Scientist: What is the target, and where does the binder sit?

Colleague: It is a tetratricopeptide repeat protein from Alphaproteobacteria. The site is mostly helical, with aromatic side chains among many acidic ones. A 92-residue minibinder lies against it, mainly through its second helix. All structures and binding changes here are computed predictions, not measurements.

Scientist: The target sequence is: MTIDEQDELPDEIFDQIADLSEDGEDLFENGDFEEAIAKWTDALALLPEPKDKWDAALWLYTALGDGYRNVGDFDKALVAFNAAYESVDGSTNPYVLYSIGATLYDLDRKDEAVVPLLKAYEMEGDEIFEEEGEVYLTFLDEKGLLDDAE

The starting binder, our first working design, is: MEEEIRRLFMELIDLRERFEEALERARERVRFVIRQLREMIEEAEDEEEREELKREMRVAVAAYHRYVMFLQWVVKHKVRKILREIAEVLER

The predicted pose of the binder on its target:
Amino acid sequence: MTIDEQDELPDEIFDQIADLSEDGEDLFENGDFEEAIAKWTDALALLPEPKDKWDAALWLYTALGDGYRNVGDFDKALVAFNAAYESVDGSTNPYVLYSIGATLYDLDRKDEAVVPLLKAYEMEGDEIFEEEGEVYLTFLDEKGLLDDAE
Amino acid sequence: MEEEIRRLFMELIDLRERFEEALERARERVRFVIRQLREMIEEAEDEEEREELKREMRVAVAAYHRYVMFLQWVVKHKVRKILREIAEVLER
Repeated sequence: MTIDEQDELPDEIFDQIADLSEDGEDLFENGDFEEAIAKWTDALALLPEPKDKWDAALWLYTALGDGYRNVGDFDKALVAFNAAYESVDGSTNPYVLYSIGATLYDLDRKDEAVVPLLKAYEMEGDEIFEEEGEVYLTFLDEKGLLDDAE
Repeated sequence: MEEEIRRLFMELIDLRERFEEALERARERVRFVIRQLREMIEEAEDEEEREELKREMRVAVAAYHRYVMFLQWVVKHKVRKILREIAEVLER
């Protein structure tokens, strides 16, 4: 049954999603990525259809994307990050854009990675790349896109 | 009525302040963790150890970004509830 209360989740559903999400976060930070994915999948299942109209969809799909990326399933990671992109506020989120680009790069779809990575760079500069994204920043630099790109 | 509305507005102000403090604490915490991991990576003599530390850094960065999104979601939910309560009081 779809719960449509004018863009507001009932408190019970909100609390259940939050609890499952925190369980997933603890598992993820402990390196238990498949178990984290299972928790976040359970949380996502609590969202009424269509899921992409709920604020929670942005971060749940992002969480699933991070989970799949860390288990090396880049195809599923890309599907999840694209779902985050299509969610409320997703298409303008620099981490979602970065993650799509990084995942495309890791899939060896490097030409497709250019636009999302460049958009993330234009929004956040070097900072979003500094910790683990140095390879992607170098990739953009080698294409001449960071200095005086035409 | 006026007192009830005032209390609800003060809750909004308090919520915003707590949200901003939580964001700043999260940023400081992740910066500290990353700094420690960078030092350990720089001092690591074994390439296998270095790669494990880089993985730990990736996990910490990802968790930080999701925490910011999660916190935004929680705050939006609480703000909507307070605004609805204000609207209900005003319609009485």

On the binder's second helix, R80 and R84 form salt bridges with target D55 and E8, respectively. What does R80L/R84K do?

Colleague: Predicted binding is unchanged. K84 keeps the E8 bridge, while L80 only grazes the target. Binder K76 switches from target D89 to D55, perhaps compensating.

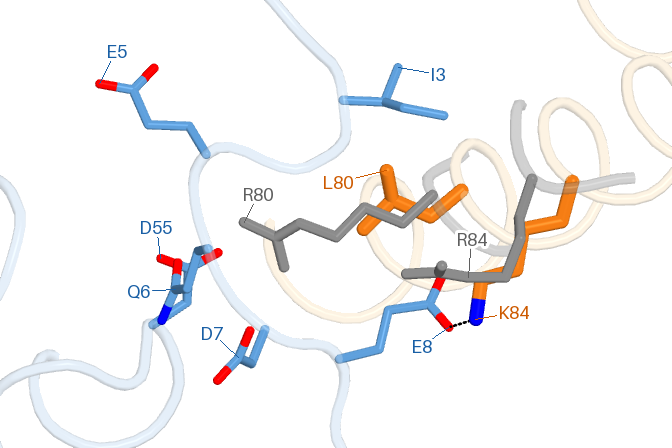
R80L/R84K near target E8 and D55, with old side chains gray, new ones orange and target residues blue. The close-ups each come from a single predicted structure, whose polar contacts are dashed; the description keeps to bonds found in a majority of the models.

Scientist: What about R84F, putting a ring where that E8 bridge is?

Colleague: It is predicted to be neutral. F84 finds no lasting partner, and binder K76 gains a bridge to target D55. The E8 pairing seems dispensable.

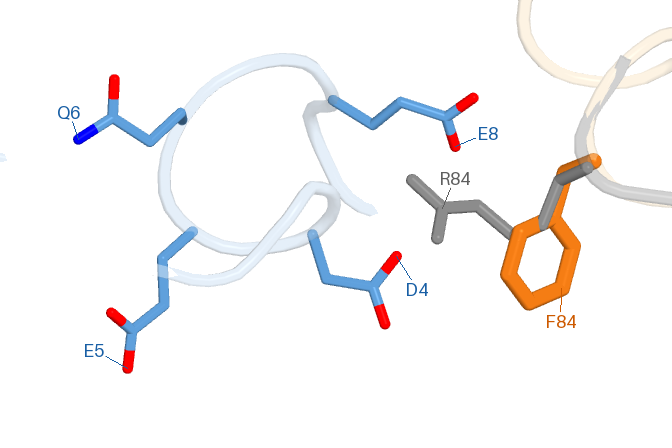
R84F near target Q6 and E8.

Scientist: Mid-helix, binder R66 pairs with target E25 and D66 and touches F28, W40, T62 and A63. Binder F70 rests on target A18, E22 and W59. How does R66E/F70Y fare?

Colleague: Predicted binding stays level. E66 retains some packing but faces both acids, while Y70 adds target S21 and a hydrogen bond to E22. Gains may offset repulsion.

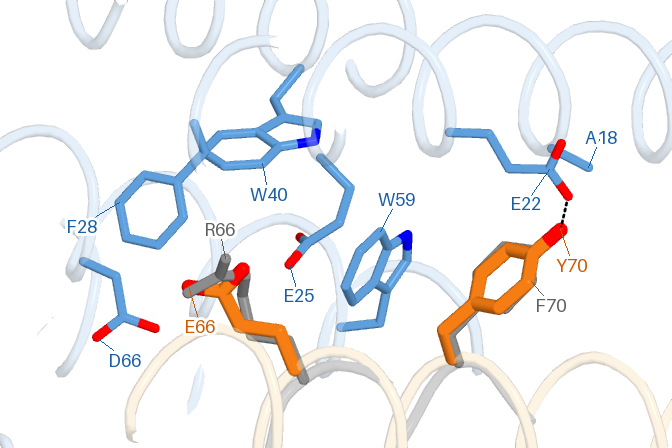
R66E/F70Y among target E22, E25, W59 and D66.

Scientist: Binder R58 hydrogen-bonds to target N70 and touches E132, and binder K81 bridges to target D11. And R58K/K81A?

Colleague: This mutant is predicted to be neutral. K58 keeps only E132 and A81 loses contact, suggesting neither polar link is essential.

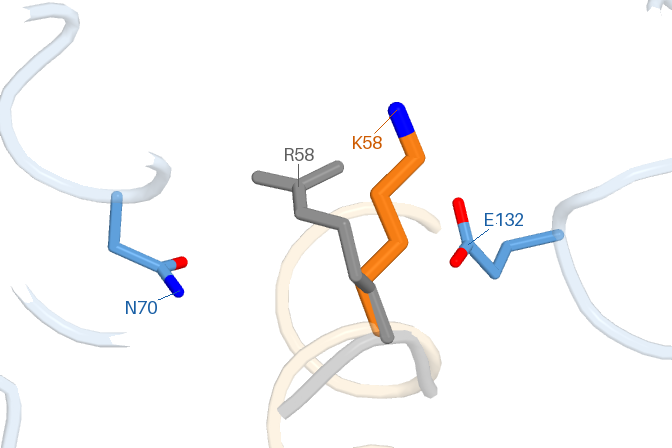
R58K beside target N70 and E132.

Scientist: What if R66M alone replaces the arginine between target E25 and D66?

Colleague: Predicted binding is unchanged. Both bridges go, but methionine still lies against target F28, W40, A63 and D66. Packing may matter more here than charge.

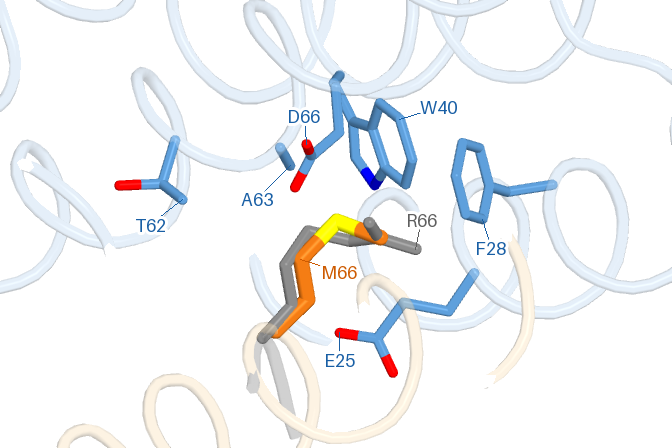
R66M among target F28, W40 and D66.

Scientist: Binder A62 nestles against target F28 and D66. What happens with A62G?

Colleague: The replacement is computed to be neutral. Glycine only brushes target D66 and Y95, and some neighboring contacts fade, so the methyl group apparently contributes little.

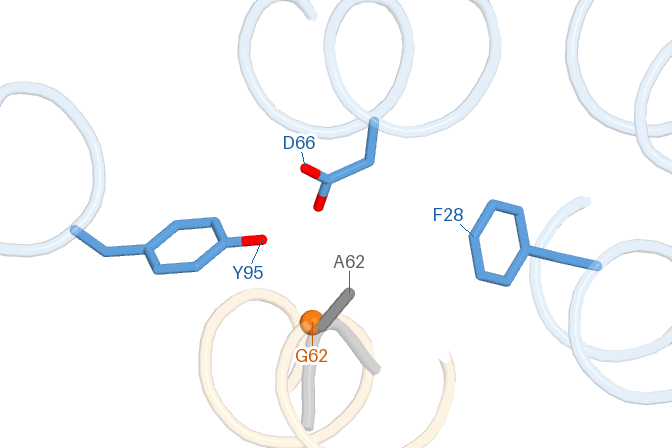
A62G near target F28, D66 and Y95.

Scientist: Binder W73 covers target F14, I17, A18, D55, A56 and W59, and binder R80 pairs with that D55. What about W73L/R80N?

Colleague: No change in binding is predicted. L73 keeps F14, D55 and A56, while N80 hydrogen-bonds to target E8. New contacts, including binder R66 with target W59, may balance the losses.

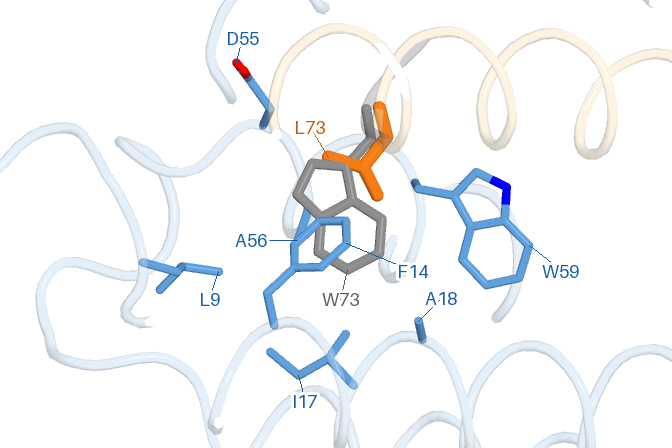
W73L against target F14, D55, A56 and W59.

Scientist: And R84S, shortening the partner of target E8?

Colleague: It is predicted to be neutral. Serine makes no stable contact, while binder R38 gains a bridge to target E131. Water may screen the peripheral E8 pairing, making it cheap to lose.

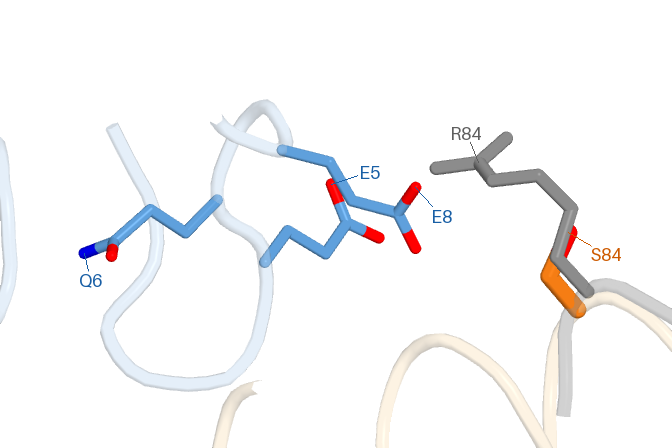
R84S near target E5 and E8.

Scientist: Binder F19, on the first helix, has no regular target contact, whereas R80 reaches target D55. What does F19Y/R80N give?

Colleague: Predicted binding holds steady. Y19 stays out of contact and N80 skims target E8. Binder K76 again trades target D89 for D55, possibly standing in for the arginine.

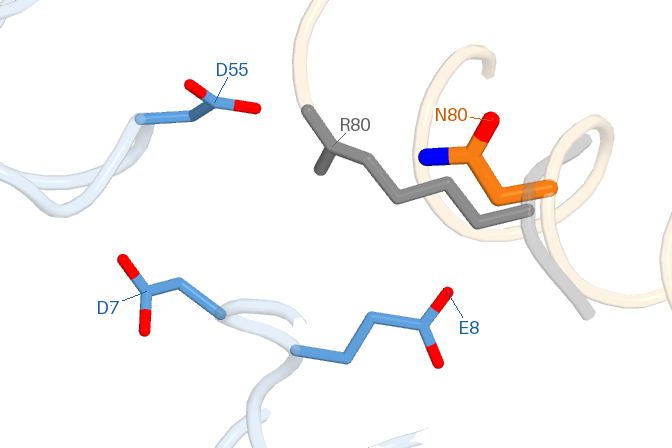
R80N near target E8 and D55.

Scientist: Binder R38, on the first helix, grazes target E130 and E131, and binder A63 touches target E29. How about R38V/A63K?

Colleague: That is predicted to weaken binding, so the working design stays. K63 bridges to E29 and touches target E25, but V38 makes no contact and binder W73 loses target W59. Lysine's bulk may disturb the packing, though either replacement could be responsible.

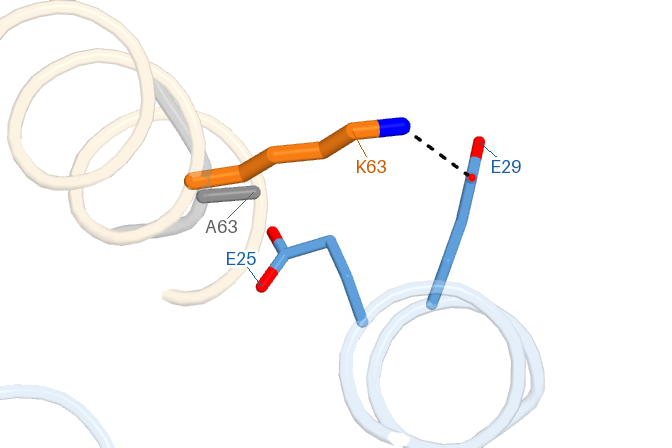
A63K beside target E25 and E29.

Scientist: What does W73L do alone, in the patch around target F14 and W59?

Colleague: Predicted binding is unchanged. Leucine gives up target I17, A18 and W59, while binder R66 gains packing and a backbone hydrogen bond with W59, plausibly an even trade.

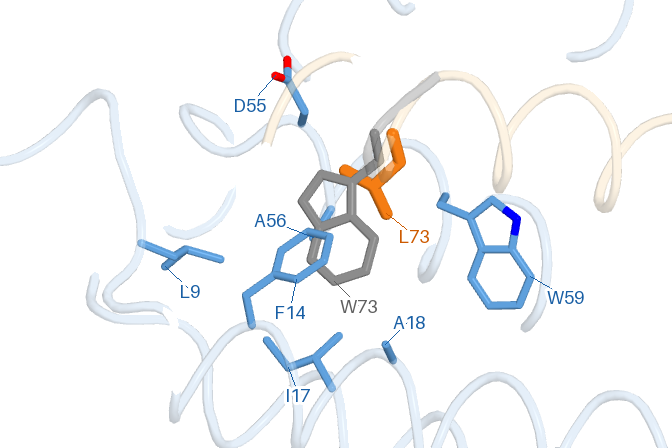
W73L among target F14, I17, A18 and W59.

Scientist: Binder V74 touches target F14, and binder R84 pairs with target E8. And V74L/R84K?

Colleague: The mutant is predicted to be neutral. Both contacts persist, probably because each replacement preserves the side chain's chemistry.

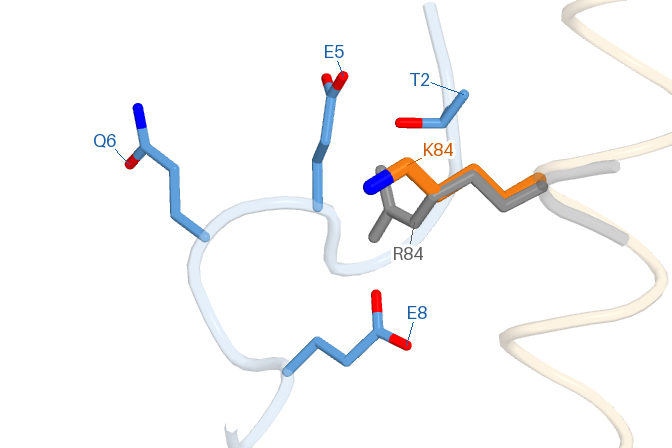
R84K near target Q6 and E8.

Scientist: Binder V61 touches target E131, and binder A62 meets target F28 and D66. What about V61L/A62V?

Colleague: The pair is computed to be unfavorable and is dropped. L61 keeps E131, but V62 loses D66, and binder W73 loses target W59. Branched valine may fit poorly in alanine's space, though its effect is not isolated.

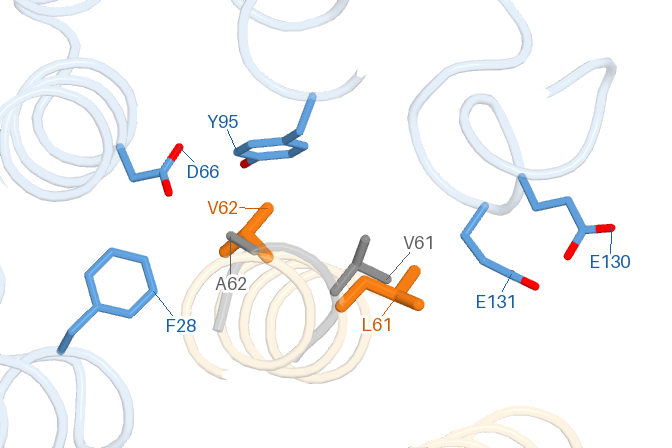
V61L/A62V near target F28, D66 and E131.

Scientist: Binder V30, on the first helix, lacks a steady partner, while R66 bridges target E25 and D66. What does V30H/R66L do?

Colleague: Predicted binding is improved, and this becomes the working design. H30 touches and hydrogen-bonds to target E131. L66 sits on target T62, A63 and D66, while binder A63 gains target F28 and binder F70 gains target S21. The new polar link, leucine's compact fit, or both may be responsible.

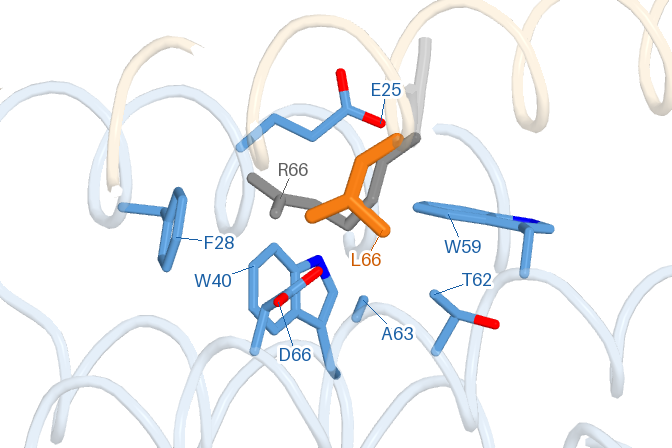
R66L among target T62, A63 and D66.

Scientist: With H30 and L66 in place, what about W73L, at the tryptophan covering target F14 and W59?

Colleague: Here it is predicted to strengthen binding, and it joins the working design. L73 touches target F14, D55, A56 and, this time, W59. Binder L66 gains a backbone hydrogen bond with W59, and binder K76 settles against target D55. The replacement was computed to be neutral earlier, so context seems to matter: two leucines may fit around W59 better than leucine and arginine.

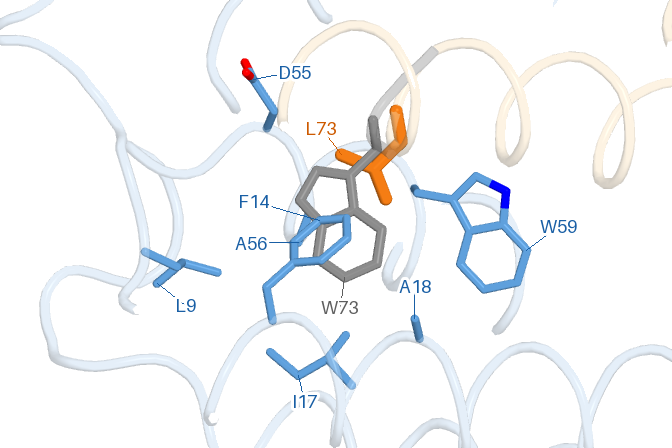
W73L beside target F14, A56 and W59.

Scientist: Binder V61 now touches target E131 and E132. How does V61M fare?

Colleague: It is predicted to be neutral, so valine stays. Methionine also reaches target Y95, Y98 and I128, and binder R58 gains bridges to target D106 and E132. The contacts don't explain the lack of benefit.

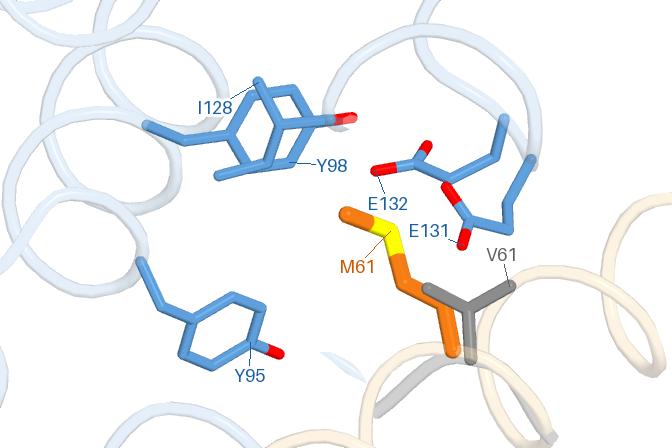
V61M among target Y95, Y98, I128 and E131.

Scientist: Binder F70 lies on target A18, S21, E22 and W59, while binder A87, near the helix's end, has no stable contact. And F70W/A87Q?

Colleague: Predicted binding is unchanged, and neither is kept. W70 adds a hydrogen bond to E22 and Q87 brushes target I3, but binder V74 loses target F14, perhaps cancelling any gain.

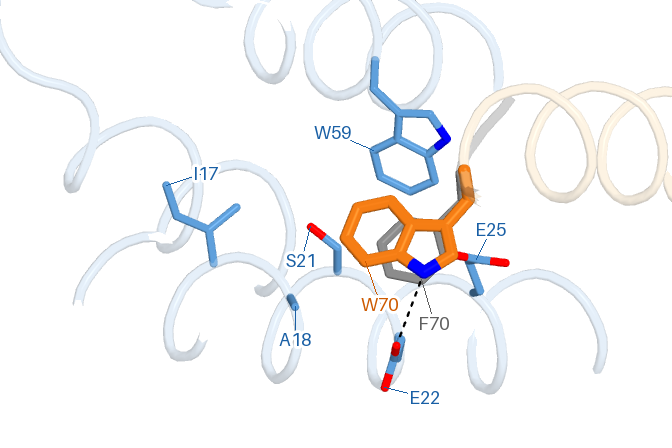
F70W against target A18, S21, E22 and W59.

Scientist: Which design comes out best?

Colleague: V30H/R66L/W73L, with improved predicted binding over the start and a confidently modelled interface. Its sequence is: MEEEIRRLFMELIDLRERFEEALERARERHRFVIRQLREMIEEAEDEEEREELKREMRVAVAAYHLYVMFLQLVVKHKVRKILREIAEVLER

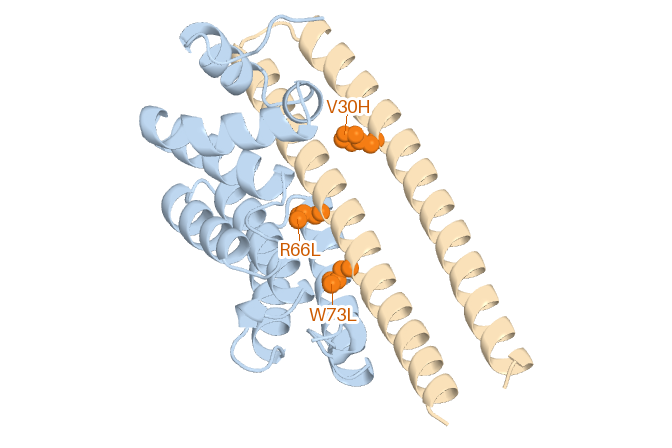
The final complex, with the target pale blue, the binder pale orange and V30H/R66L/W73L as orange spheres.

Scientist: So what does this target want from a binder?

Colleague: Despite the target's acidity, the predictions favor a largely nonpolar helical face. Binder L66 and L73 together flank target W59, an aromatic ring at binder position 70 covers target A18 and E22, and binder V59, A62 and A63 meet target F28. Polar groups surround this core: binder H30 reaches target E131, and binder K76 and H77 engage target acids.

Salt bridges from binder positions 80, 81 and 84 appear individually expendable, and extra contacts alone don't ensure a predicted gain. The predictions also favor avoiding bulk at binder positions 62 and 63, although each unfavorable mutant there carries a second replacement.